Review of a minibinder against a GntR family transcriptional regulator

The target is a GntR family transcriptional regulator from Planococcaceae, and the sequence used may be one domain of it. Its binding site is mostly helical, with some loop segments, and mixes hydrophobic patches with charged side chains.

Target sequence: MEKITKQATLADRAYEYIKKMIITGELKPGQELPEEKLAHELGISRTPLREALKRLAIDALIELRKPKPAIVAAFTSQDIVEIMELRRLLEIKGLENLTDDKQRPAIDRLTNNIKRQLQAVEEKKVVEFMDLDQEFHSLLYQNHRNNRLKEMINNVNSGGSRAFLLLSDTAADSSKKAYEEHLSILEAIKQGDVEKAKQQLNIHLDNIESRLLKYSTQEEL

Starting binder sequence: MKSILEQLDEAIEFLKKLAEEAEEQGKTVEEVMREALDDDDDDEEIIKKWVRAKRLIFLLFAS

Computed backbone of the complex, before any changes:
């Protein structure tokens, strides 16, 4: 059996290029990806392009639609509103558990995470910041009864596939604000001030919802 | 028609079945998904379920 080369194929290169355009926001949520135009711009045939598009769909960065062109994946306003209701319930409950003195290791992990967030903001490492942001919120979900949710998220996320859900240049602008909001939440947690921590978390979640709604698309579905 | 809780439950069940299949084969979930797409004219439906599941779970953690 011959060994498969690890050198980039045309499909591999198209995949990485389109992924980068999605992550940087040059391709926006809901934007169509017409194959002929994209193949021409990349200087490749449709065959390696279609393979790249299938990989991007597996990463959940695009949605394949036939006979319509694929689109960059996006969220509806209804999805955002409904999921944010669930987040408020889950994160507030997780926060109450974290101010229990039995949760010191989780608080130490949050503290280290926040330090790394600041570094990523100062160095303008947007993708790294988004990974740290996801980690911060997942720690707020932690309690004994929700280990299954945590396991399911690990099964779904790979580092690269998560990048689609990071918004483009606006995500970069909001990273500093999100860091400051996270720090306020952590400081209240460390003080043992549950009500202040809840207040800061609700403000943060309201800001997240507002930002997501500004960048949602209205789909004809 | 379906509530967001029903949709999330369906997404979790779909991902759980994929994870079980991947473990039985000694593969990642992504490898199982890739193989399913290579052999099937119905890849749009499977990908839609996959994309929907990942998007719902990710919204739970988005900032």
């Amino acid at each position: 059996m011959e060994k498969i080369t690890k050198q980039a194929t045309l499909a591999d290169r198209a995949y990485e290029y389109i992924k980068k355009m999605i992550i940087t926001g040059e391709l926006k949520p809901g934007q169509e990806l017409p194959e002929e135009k994209l193949a021409h711009e990349l200087g490749i045939s449709r065959t390696p392009l279609r393979e790249a598009l299938k990989r991007l769909a597996i990463d959940a960065l695009i949605e394949l639609r036939k006979p319509k062109p694929a689109i960059v994946a996006a969220f509806t306003s209804q999805d955002i509103v409904e999921i944010m209701e669930l987040r408020r319930l889950l994160e507030i409950k997780g926060l109450e558990n974290l101010t229990d003195d039995k949760q010191r290791p989780a608080i130490d992990r949050l503290t280290n995470n926040i330090k790394r967030q600041l570094q990523a903001v100062e160095e303008k490492k947007v993708v790294e910041f988004m990974d740290l942001d996801q980690e911060f919120h997942s720690l707020l979900y932690q309690n004994h009864r929700n280990n299954r949710l945590k396991e399911m998220i690990n099964n779904v996320n790979s580092g690269g596939s998560r990048a689609f859900l990071l918004l483009s240049d606006t995500a970069a602008d909001s990273s500093k604000k999100a860091y400051e909001e996270h720090l306020s939440i952590l400081e209240a947690i460390k003080q043992g001030d549950v009500e202040k921590a809840k207040q800061q978390l609700n403000i943060h979640l309201d800001n997240i919802e507002s930002r997501l709604l500004k960048y949602s698309t209205q789909e004809e579905l | 028609m379906k509530s967001i809780l029903e949709q999330l439950d369906e997404a979790i069940e779909f991902l759980k079945k994929l994870a079980e299949e991947a473990e039985e084969q000694g593969k990642t979930v992504e490898e199982v998904m890739r193989e399913a797409l290579d052999d099937d004219d119905d890849d749009e439906e499977i990908i839609k379920k996959w994309v929907r599941a990942k998007r719902l779970i990710f919204l739970l953690f988005a900032s």

The binder has 63 residues in three helices, with helix 3 and the short tail after it making most of the contacts. All structures and binding changes described here are a computational model's predictions, not observations. Each step mutates the incumbent, the best design so far, and is compared with it.

Step 1. Binder isoleucine 47, in helix 3, is mutated to serine. The isoleucine only grazes target Ala57 and Leu64. The modelled interaction gets much stronger, and this design becomes the incumbent. Ser47 rests against target Leu64 and hydrogen bonds to its backbone. Binder Trp50 gains a hydrogen bond to the backbone of target Ala57, and binder Lys48 and Val51 now meet target Glu63, which loses its salt bridge to binder Arg55. A small polar side chain probably lets the helix settle closer to the target's backbone.

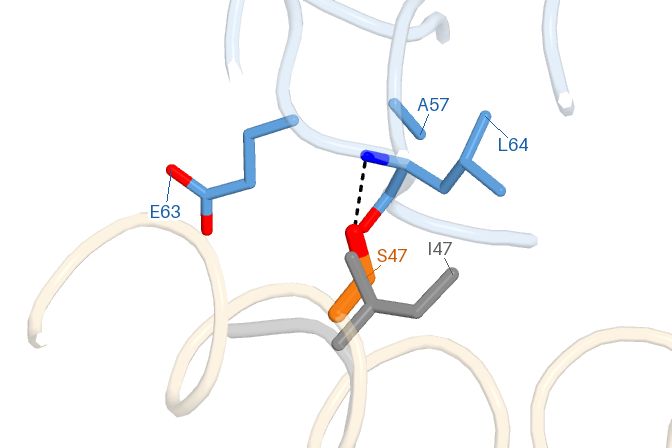
Isoleucine 47 (old side chain, gray) to serine (new, orange), with target Ala57, Glu63 and Leu64 in blue. Here and below, any dashes link polar atoms that lie close in one sampled model; a bond that most other predictions lack is treated as absent in the text.

Step 2. Binder aspartate 9 goes to lysine in helix 1, and isoleucine 57 to leucine in helix 3. The aspartate forms a salt bridge with target Arg148, while the isoleucine lies against target Met152 and Val156. Predicted binding is about the same, so the incumbent stays. Lys9 has no lasting contact and Leu57 keeps only Val156. Either the lost contacts matter little or new packing elsewhere offsets them.

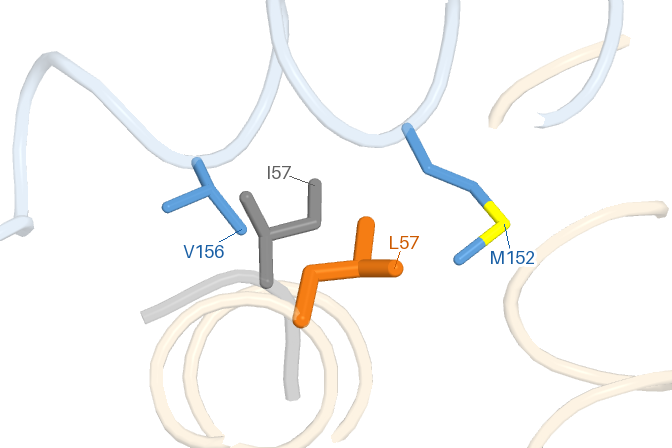
Isoleucine 57 to leucine, with target Met152 and Val156.

Step 3. Binder leucine 8 is changed to alanine in helix 1, and alanine 62 to tyrosine in the tail. Leu8 brushes target Leu86, and the Ala62 backbone hydrogen bonds to target Arg87. Predicted affinity falls sharply, and both mutations are dropped. The binder can no longer be placed reliably, so there are no contacts to interpret. The tail may lack room for an aromatic ring, or the helical bundle may need the leucine.

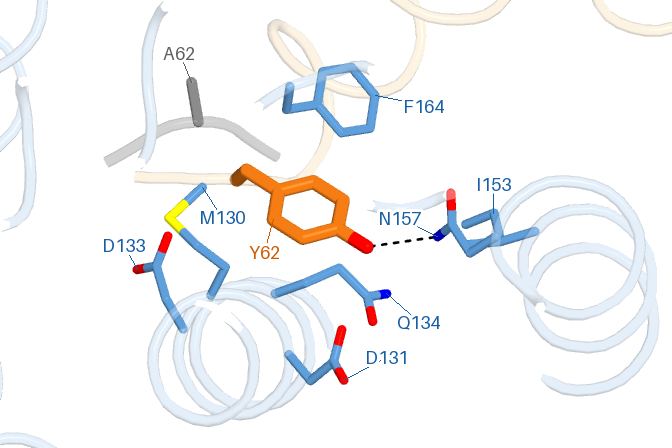
Alanine 62 to tyrosine, with target residues including Met130, Asp133, Gln134 and Phe164.

Step 4. At the start of binder helix 3, aspartate 43 goes to isoleucine and glutamate 44 to asparagine. Asp43 has marginal contact with target Lys66, and Glu44 leans on target Arg65. The design is predicted to bind more tightly, and both mutations are carried forward. Ile43 packs against target Leu64 and Lys66, while Asn44 contacts target Arg65 and Lys66 and hydrogen bonds to the latter's backbone. Binder Asp40 also gains a salt bridge to that lysine. A closer fit to this target loop is the likely cause, though neither mutation can be credited alone.

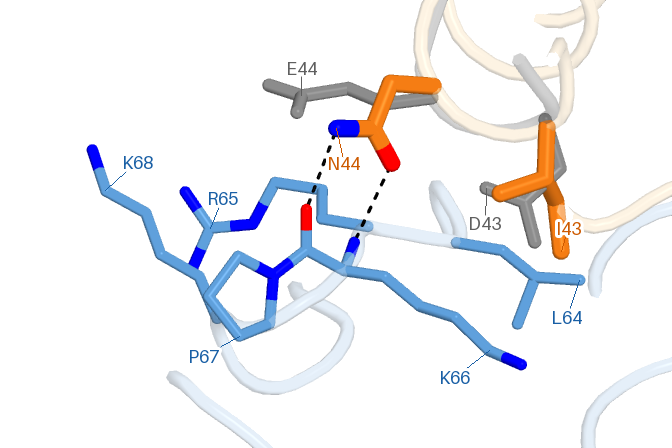
Aspartate 43 to isoleucine and glutamate 44 to asparagine, with target Leu64 through Lys68.

Step 5. Binder leucine 60, late in helix 3, and serine 63, the last residue, are each mutated to valine. Leu60 touches target Ile83, and its backbone hydrogen bonds to target Arg87 and Tyr141. Ser63 hydrogen bonds to target Asp133, His137 and Arg211 and touches Ile208. Predicted binding is much weaker, and the pair is discarded. Val60 loses the Tyr141 bond, and Val63 trades all the serine's contacts for target Met130. Side chains that branch close to the backbone may displace the tail, but either mutation could be responsible.

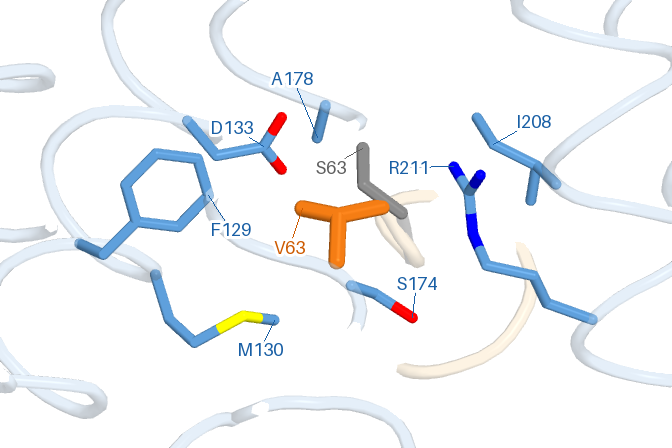
Serine 63 to valine, with target residues including Met130, Asp133, Ile208 and Arg211.

Step 6. Binder phenylalanine 58, in helix 3, is changed to leucine. Its ring sits among target Phe75, Phe164 and Leu165. The modelled interaction gets weaker, so phenylalanine stays. Leu58 reaches only target Ser161, and binder Ser63 loses touch with target Ile208. Leucine appears too small to span this largely aromatic patch.

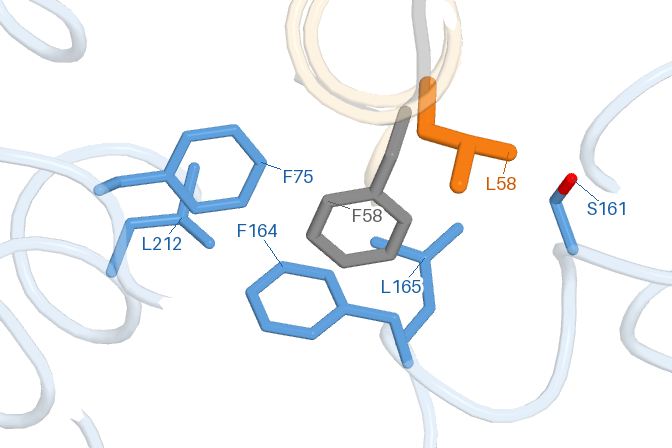
Phenylalanine 58 to leucine, with target Phe75, Ser161, Phe164, Leu165 and Leu212.

Step 7. Binder alanine 19, a helix 1 residue without persistent target contact, goes to lysine. Predicted affinity is essentially unchanged, and the incumbent stands. The lysine skims target Asn154 and Asn155, and binder Phe61 picks up target His137. A flexible side chain at the rim probably stays mostly in solvent and adds little.

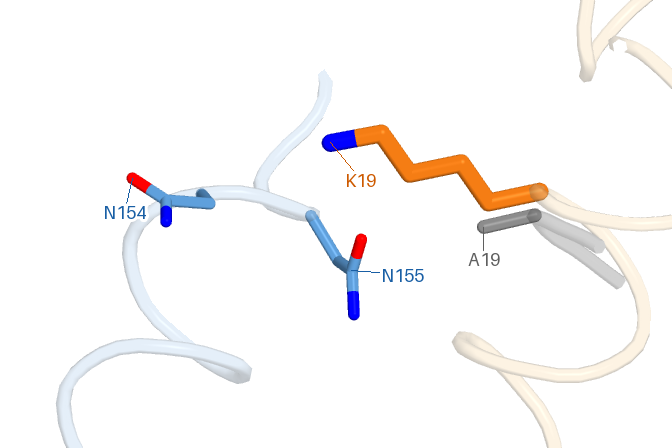
Alanine 19 to lysine, with target Asn154 and Asn155.

Step 8. Binder isoleucine 4 is mutated to asparagine in helix 1, and leucine 59 to alanine in helix 3. Ile4 lies on target Glu82 and Ile83, while Leu59 nests among target Phe75, Asp79, Ile80, Ile83 and Leu212. This design is predicted to bind far more weakly and is set aside. Of those partners, Asn4 keeps only Glu82 and Ala59 only Ile83, and binder Leu60 and Ser63 lose hydrogen bonds. Reduced hydrophobic burial is the likely cause, with each mutation's share unknown.

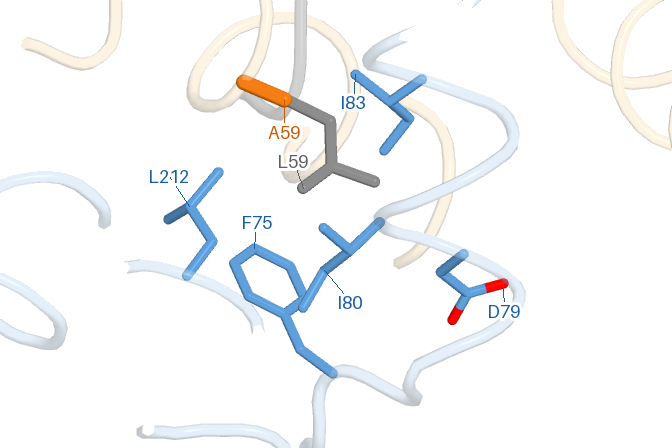
Leucine 59 to alanine, with target Phe75, Asp79, Ile80, Ile83 and Leu212.

Step 9. Binder leucine 59 alone is changed to histidine. The leucine fills the pocket just described, and its backbone hydrogen bonds to target Arg87. Predicted affinity falls steeply, and leucine is retained. His59 keeps the backbone bond and target Phe75 and Ile83, but loses Asp79, Ile80 and Leu212. Its binder neighbours Phe58 and Leu60 also shed packing contacts. A flat, polar ring seems a poor match for this mostly hydrophobic pocket.

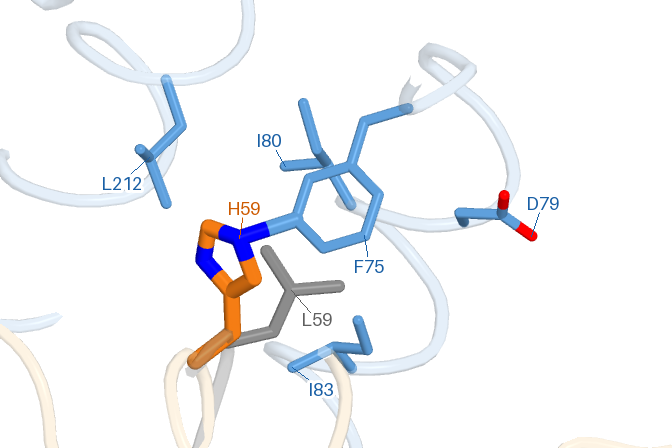
Leucine 59 to histidine, with target Phe75, Asp79, Ile80, Ile83 and Leu212.

Step 10. Binder serine 47, which touches target Leu64 and hydrogen bonds to its backbone, goes back to isoleucine. The modelled interaction gets much weaker, so serine stays. Ile47 packs against target Ala57 and Leu64, but its side chain cannot hydrogen bond. Binder Leu37 and Ile43 lose target Leu64, and binder Asp40 loses its salt bridge. The extra bulk plausibly props the binder away from the loop.

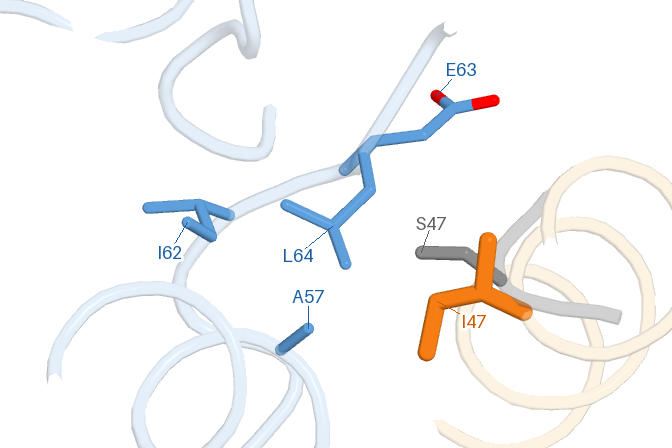
Serine 47 to isoleucine, with target Ala57, Ile62, Glu63 and Leu64.

Step 11. In binder helix 2, leucine 37 is mutated to tyrosine. The leucine contacts target Lys54 and Leu64. Predicted binding holds about level, and the mutation is not kept. Tyr37 retains both partners and adds target Ala57 and Ile58. There seems to be room for a ring here, but the contacts do not explain why the added packing brings no gain.

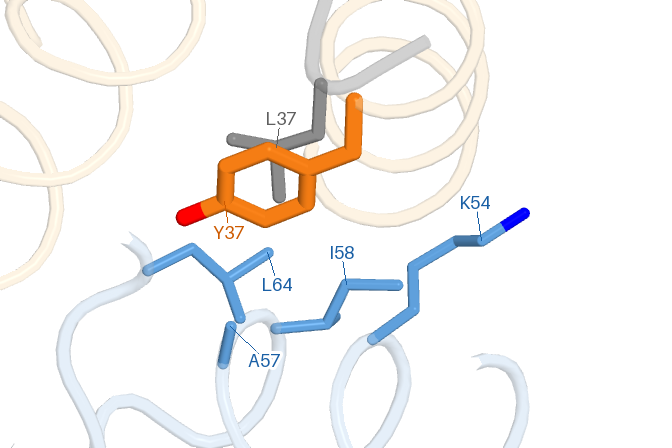
Leucine 37 to tyrosine, with target Lys54, Ala57, Ile58 and Leu64.

Step 12. In binder helix 3, serine 47 goes to lysine and phenylalanine 58 to methionine. The serine bonds to the backbone of target Leu64, and the phenylalanine meets target Phe75, Phe164 and Leu165. Predicted binding is far weaker, and neither mutation is adopted. The model finds no dependable arrangement of the complex. Crowding at the loop and loss of aromatic packing are both plausible, and this step cannot separate them.

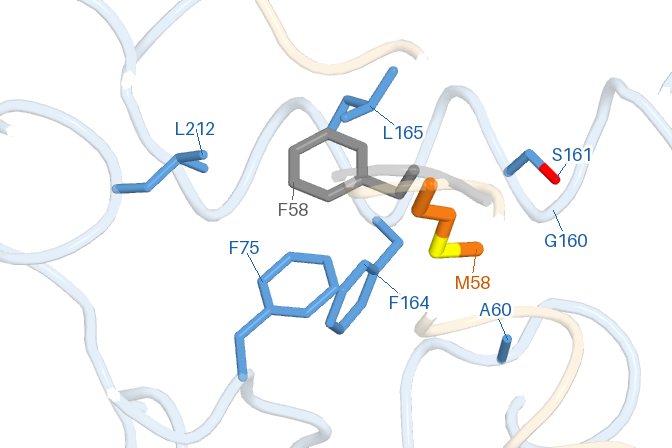
Phenylalanine 58 to methionine, with target residues including Phe75, Phe164 and Leu165.

Step 13. Binder arginine 55, in helix 3, is changed to valine. The arginine lies along target Ala73, Ala74, Phe75 and Phe164. Predicted affinity rises, and Val55 joins the incumbent. Valine touches only Phe75, but binder Trp50 gains target Ala60, binder Val51 gains target Ala73, and binder Lys16 forms a salt bridge with target Glu151. The arginine has lacked its salt bridge since step 1, so a compact nonpolar residue probably suits this hydrophobic surface better than an unpaired charge.

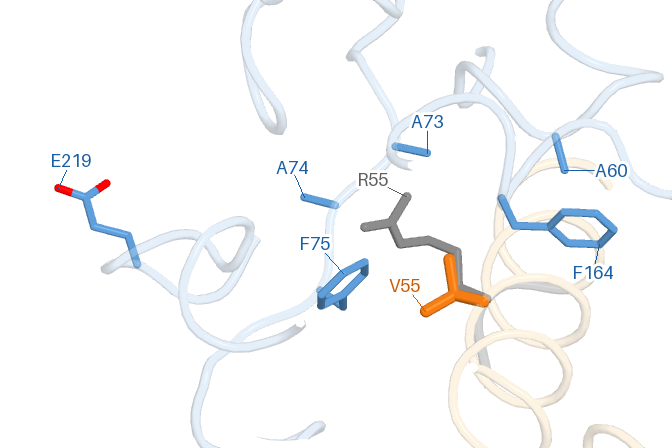
Arginine 55 to valine, with target residues including Ala73, Ala74, Phe75 and Phe164.

Step 14. The binder's terminal serine 63 is mutated to glycine. Its side chain hydrogen bonds to target Asp133 and His137 and touches Ile208, while its backbone bonds to target Asp133 and Arg211. The modelled interaction is about as strong as before, and serine remains. Gly63 keeps only the backbone bonds, which suggests that the side chain is dispensable while the tail stays seated.

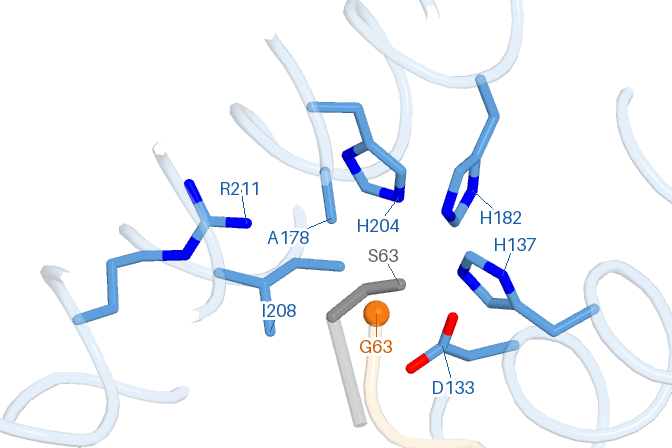
Serine 63 to glycine, with target residues including Asp133, His137, Ile208 and Arg211.

Step 15. Binder isoleucine 12 goes to methionine in helix 1, and serine 47 to leucine in helix 3. Ile12 rests on target Met152, and Ser47 bonds to the backbone of target Leu64. The variant is predicted to bind much more weakly and is rejected. Met12 adds target Arg148, while Leu47 touches Leu64 without the hydrogen bond. Binder Lys16 also loses its salt bridge. Step 10 makes position 47 the likelier cause, although the leucine is not tested alone.

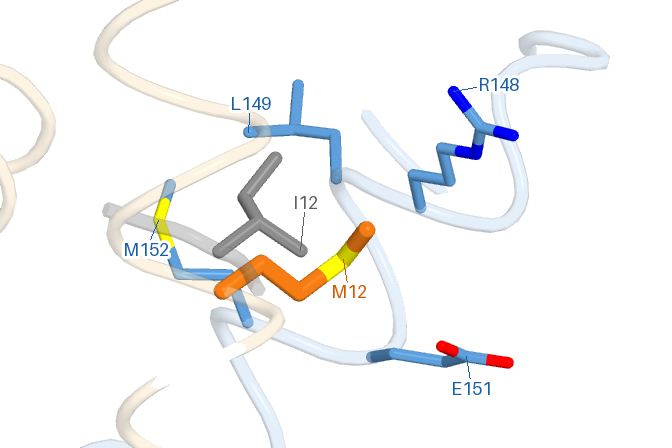
Isoleucine 12 to methionine, with target Arg148, Leu149, Glu151 and Met152.

Step 16. Binder alanine 19, still without a regular target partner in helix 1, is changed to tyrosine. Predicted affinity hardly moves, leaving the incumbent in place. Tyr19 lies against target Asn155 and hydrogen bonds to the backbones of that residue and target Asn157. At an exposed edge, such bonds may merely replace those made with water.

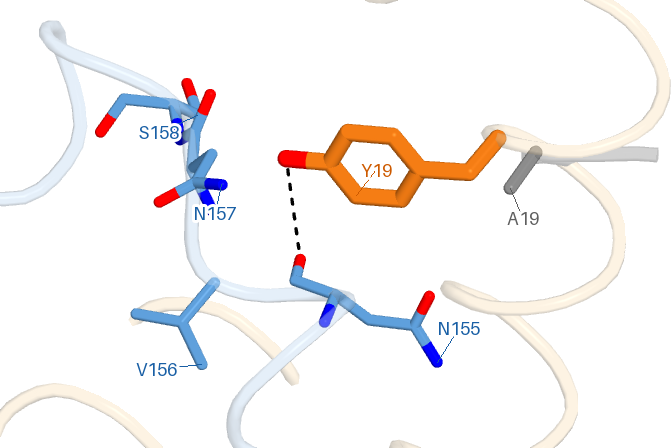
Alanine 19 to tyrosine, with target Asn155 through Ser158.

Step 17. Binder glutamate 30, which leans on target Ile58 from helix 2, goes to alanine. Predicted binding is much the same, and glutamate is kept. Ala30 scarcely reaches Ile58, binder Leu37 gains target Ala57, and binder Ser63 loses its backbone bond to target Asp133. The glutamate's packing appears to contribute little.

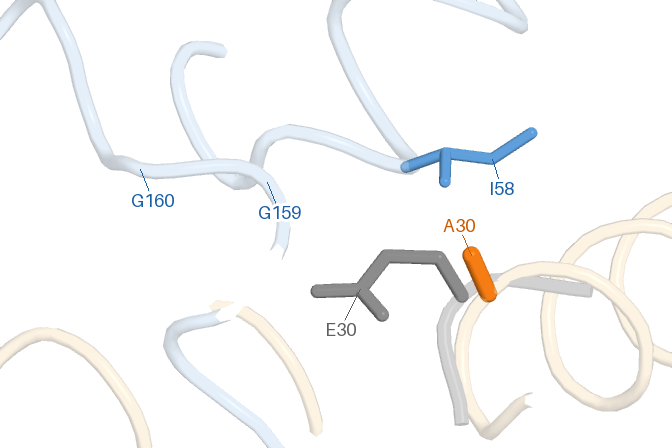
Glutamate 30 to alanine, with target Ile58, Gly159 and Gly160.

Step 18. Binder serine 47, hydrogen bonded to the backbone of target Leu64, is mutated to lysine on its own. The modelled interaction gets far weaker, and the incumbent is unchanged. No trustworthy placement of the binder emerges. Lysine alone is thus enough for a loss like that in step 12, probably because a long, charged side chain cannot fit against the loop.

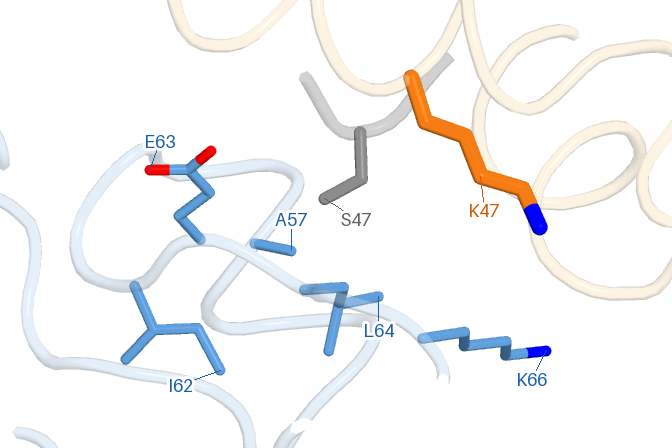
Serine 47 to lysine, with target Ala57, Ile62, Glu63, Leu64 and Lys66.

The best design overall is the incumbent from step 13, whose complex is modelled with confidence and which is predicted to bind far more tightly than the start. It carries aspartate 43 to isoleucine, glutamate 44 to asparagine, isoleucine 47 to serine and arginine 55 to valine.

Final binder sequence: MKSILEQLDEAIEFLKKLAEEAEEQGKTVEEVMREALDDDDDINEISKKWVRAKVLIFLLFAS

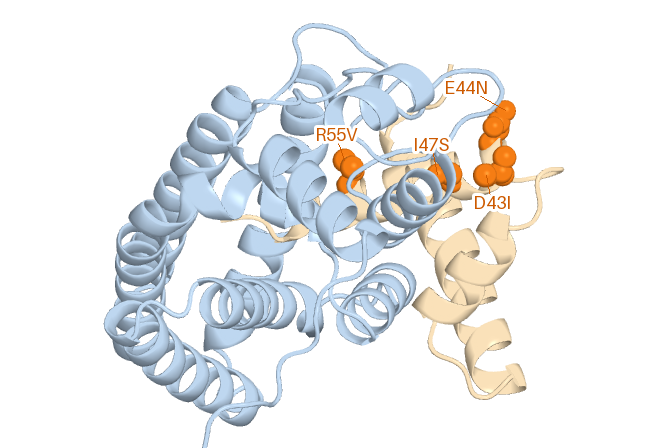
The final complex, with the target pale blue, the binder pale orange and the side chains that differ from the start as orange spheres.

The predictions favor a binder whose helix 3 lies close to the target loop around Leu64. At binder position 47 they favor serine, which is small and can bond to that loop's backbone, and every variant with isoleucine, leucine or lysine there fares much worse. Binder Ile43 and Asn44 are favored as a pair along the same loop. Further along the helix, the target's hydrophobic surface around Phe75 is best served by compact valine at binder position 55, aromatic phenylalanine at 58 and aliphatic leucine at 59.

The predictions also appear to favor a binder C-terminus whose backbone stays bonded to target Arg87, Tyr141 and Arg211, though that evidence comes largely from paired mutations. They argue against bulk at binder position 47, a smaller side chain at 58 and a polar ring at 59, and suggest caution with branched or large substitutions at 60, 62 and 63. The changes tried at binder positions 9, 19, 30, 37 and 57 are tolerated, but none raises predicted affinity, even where it adds contacts.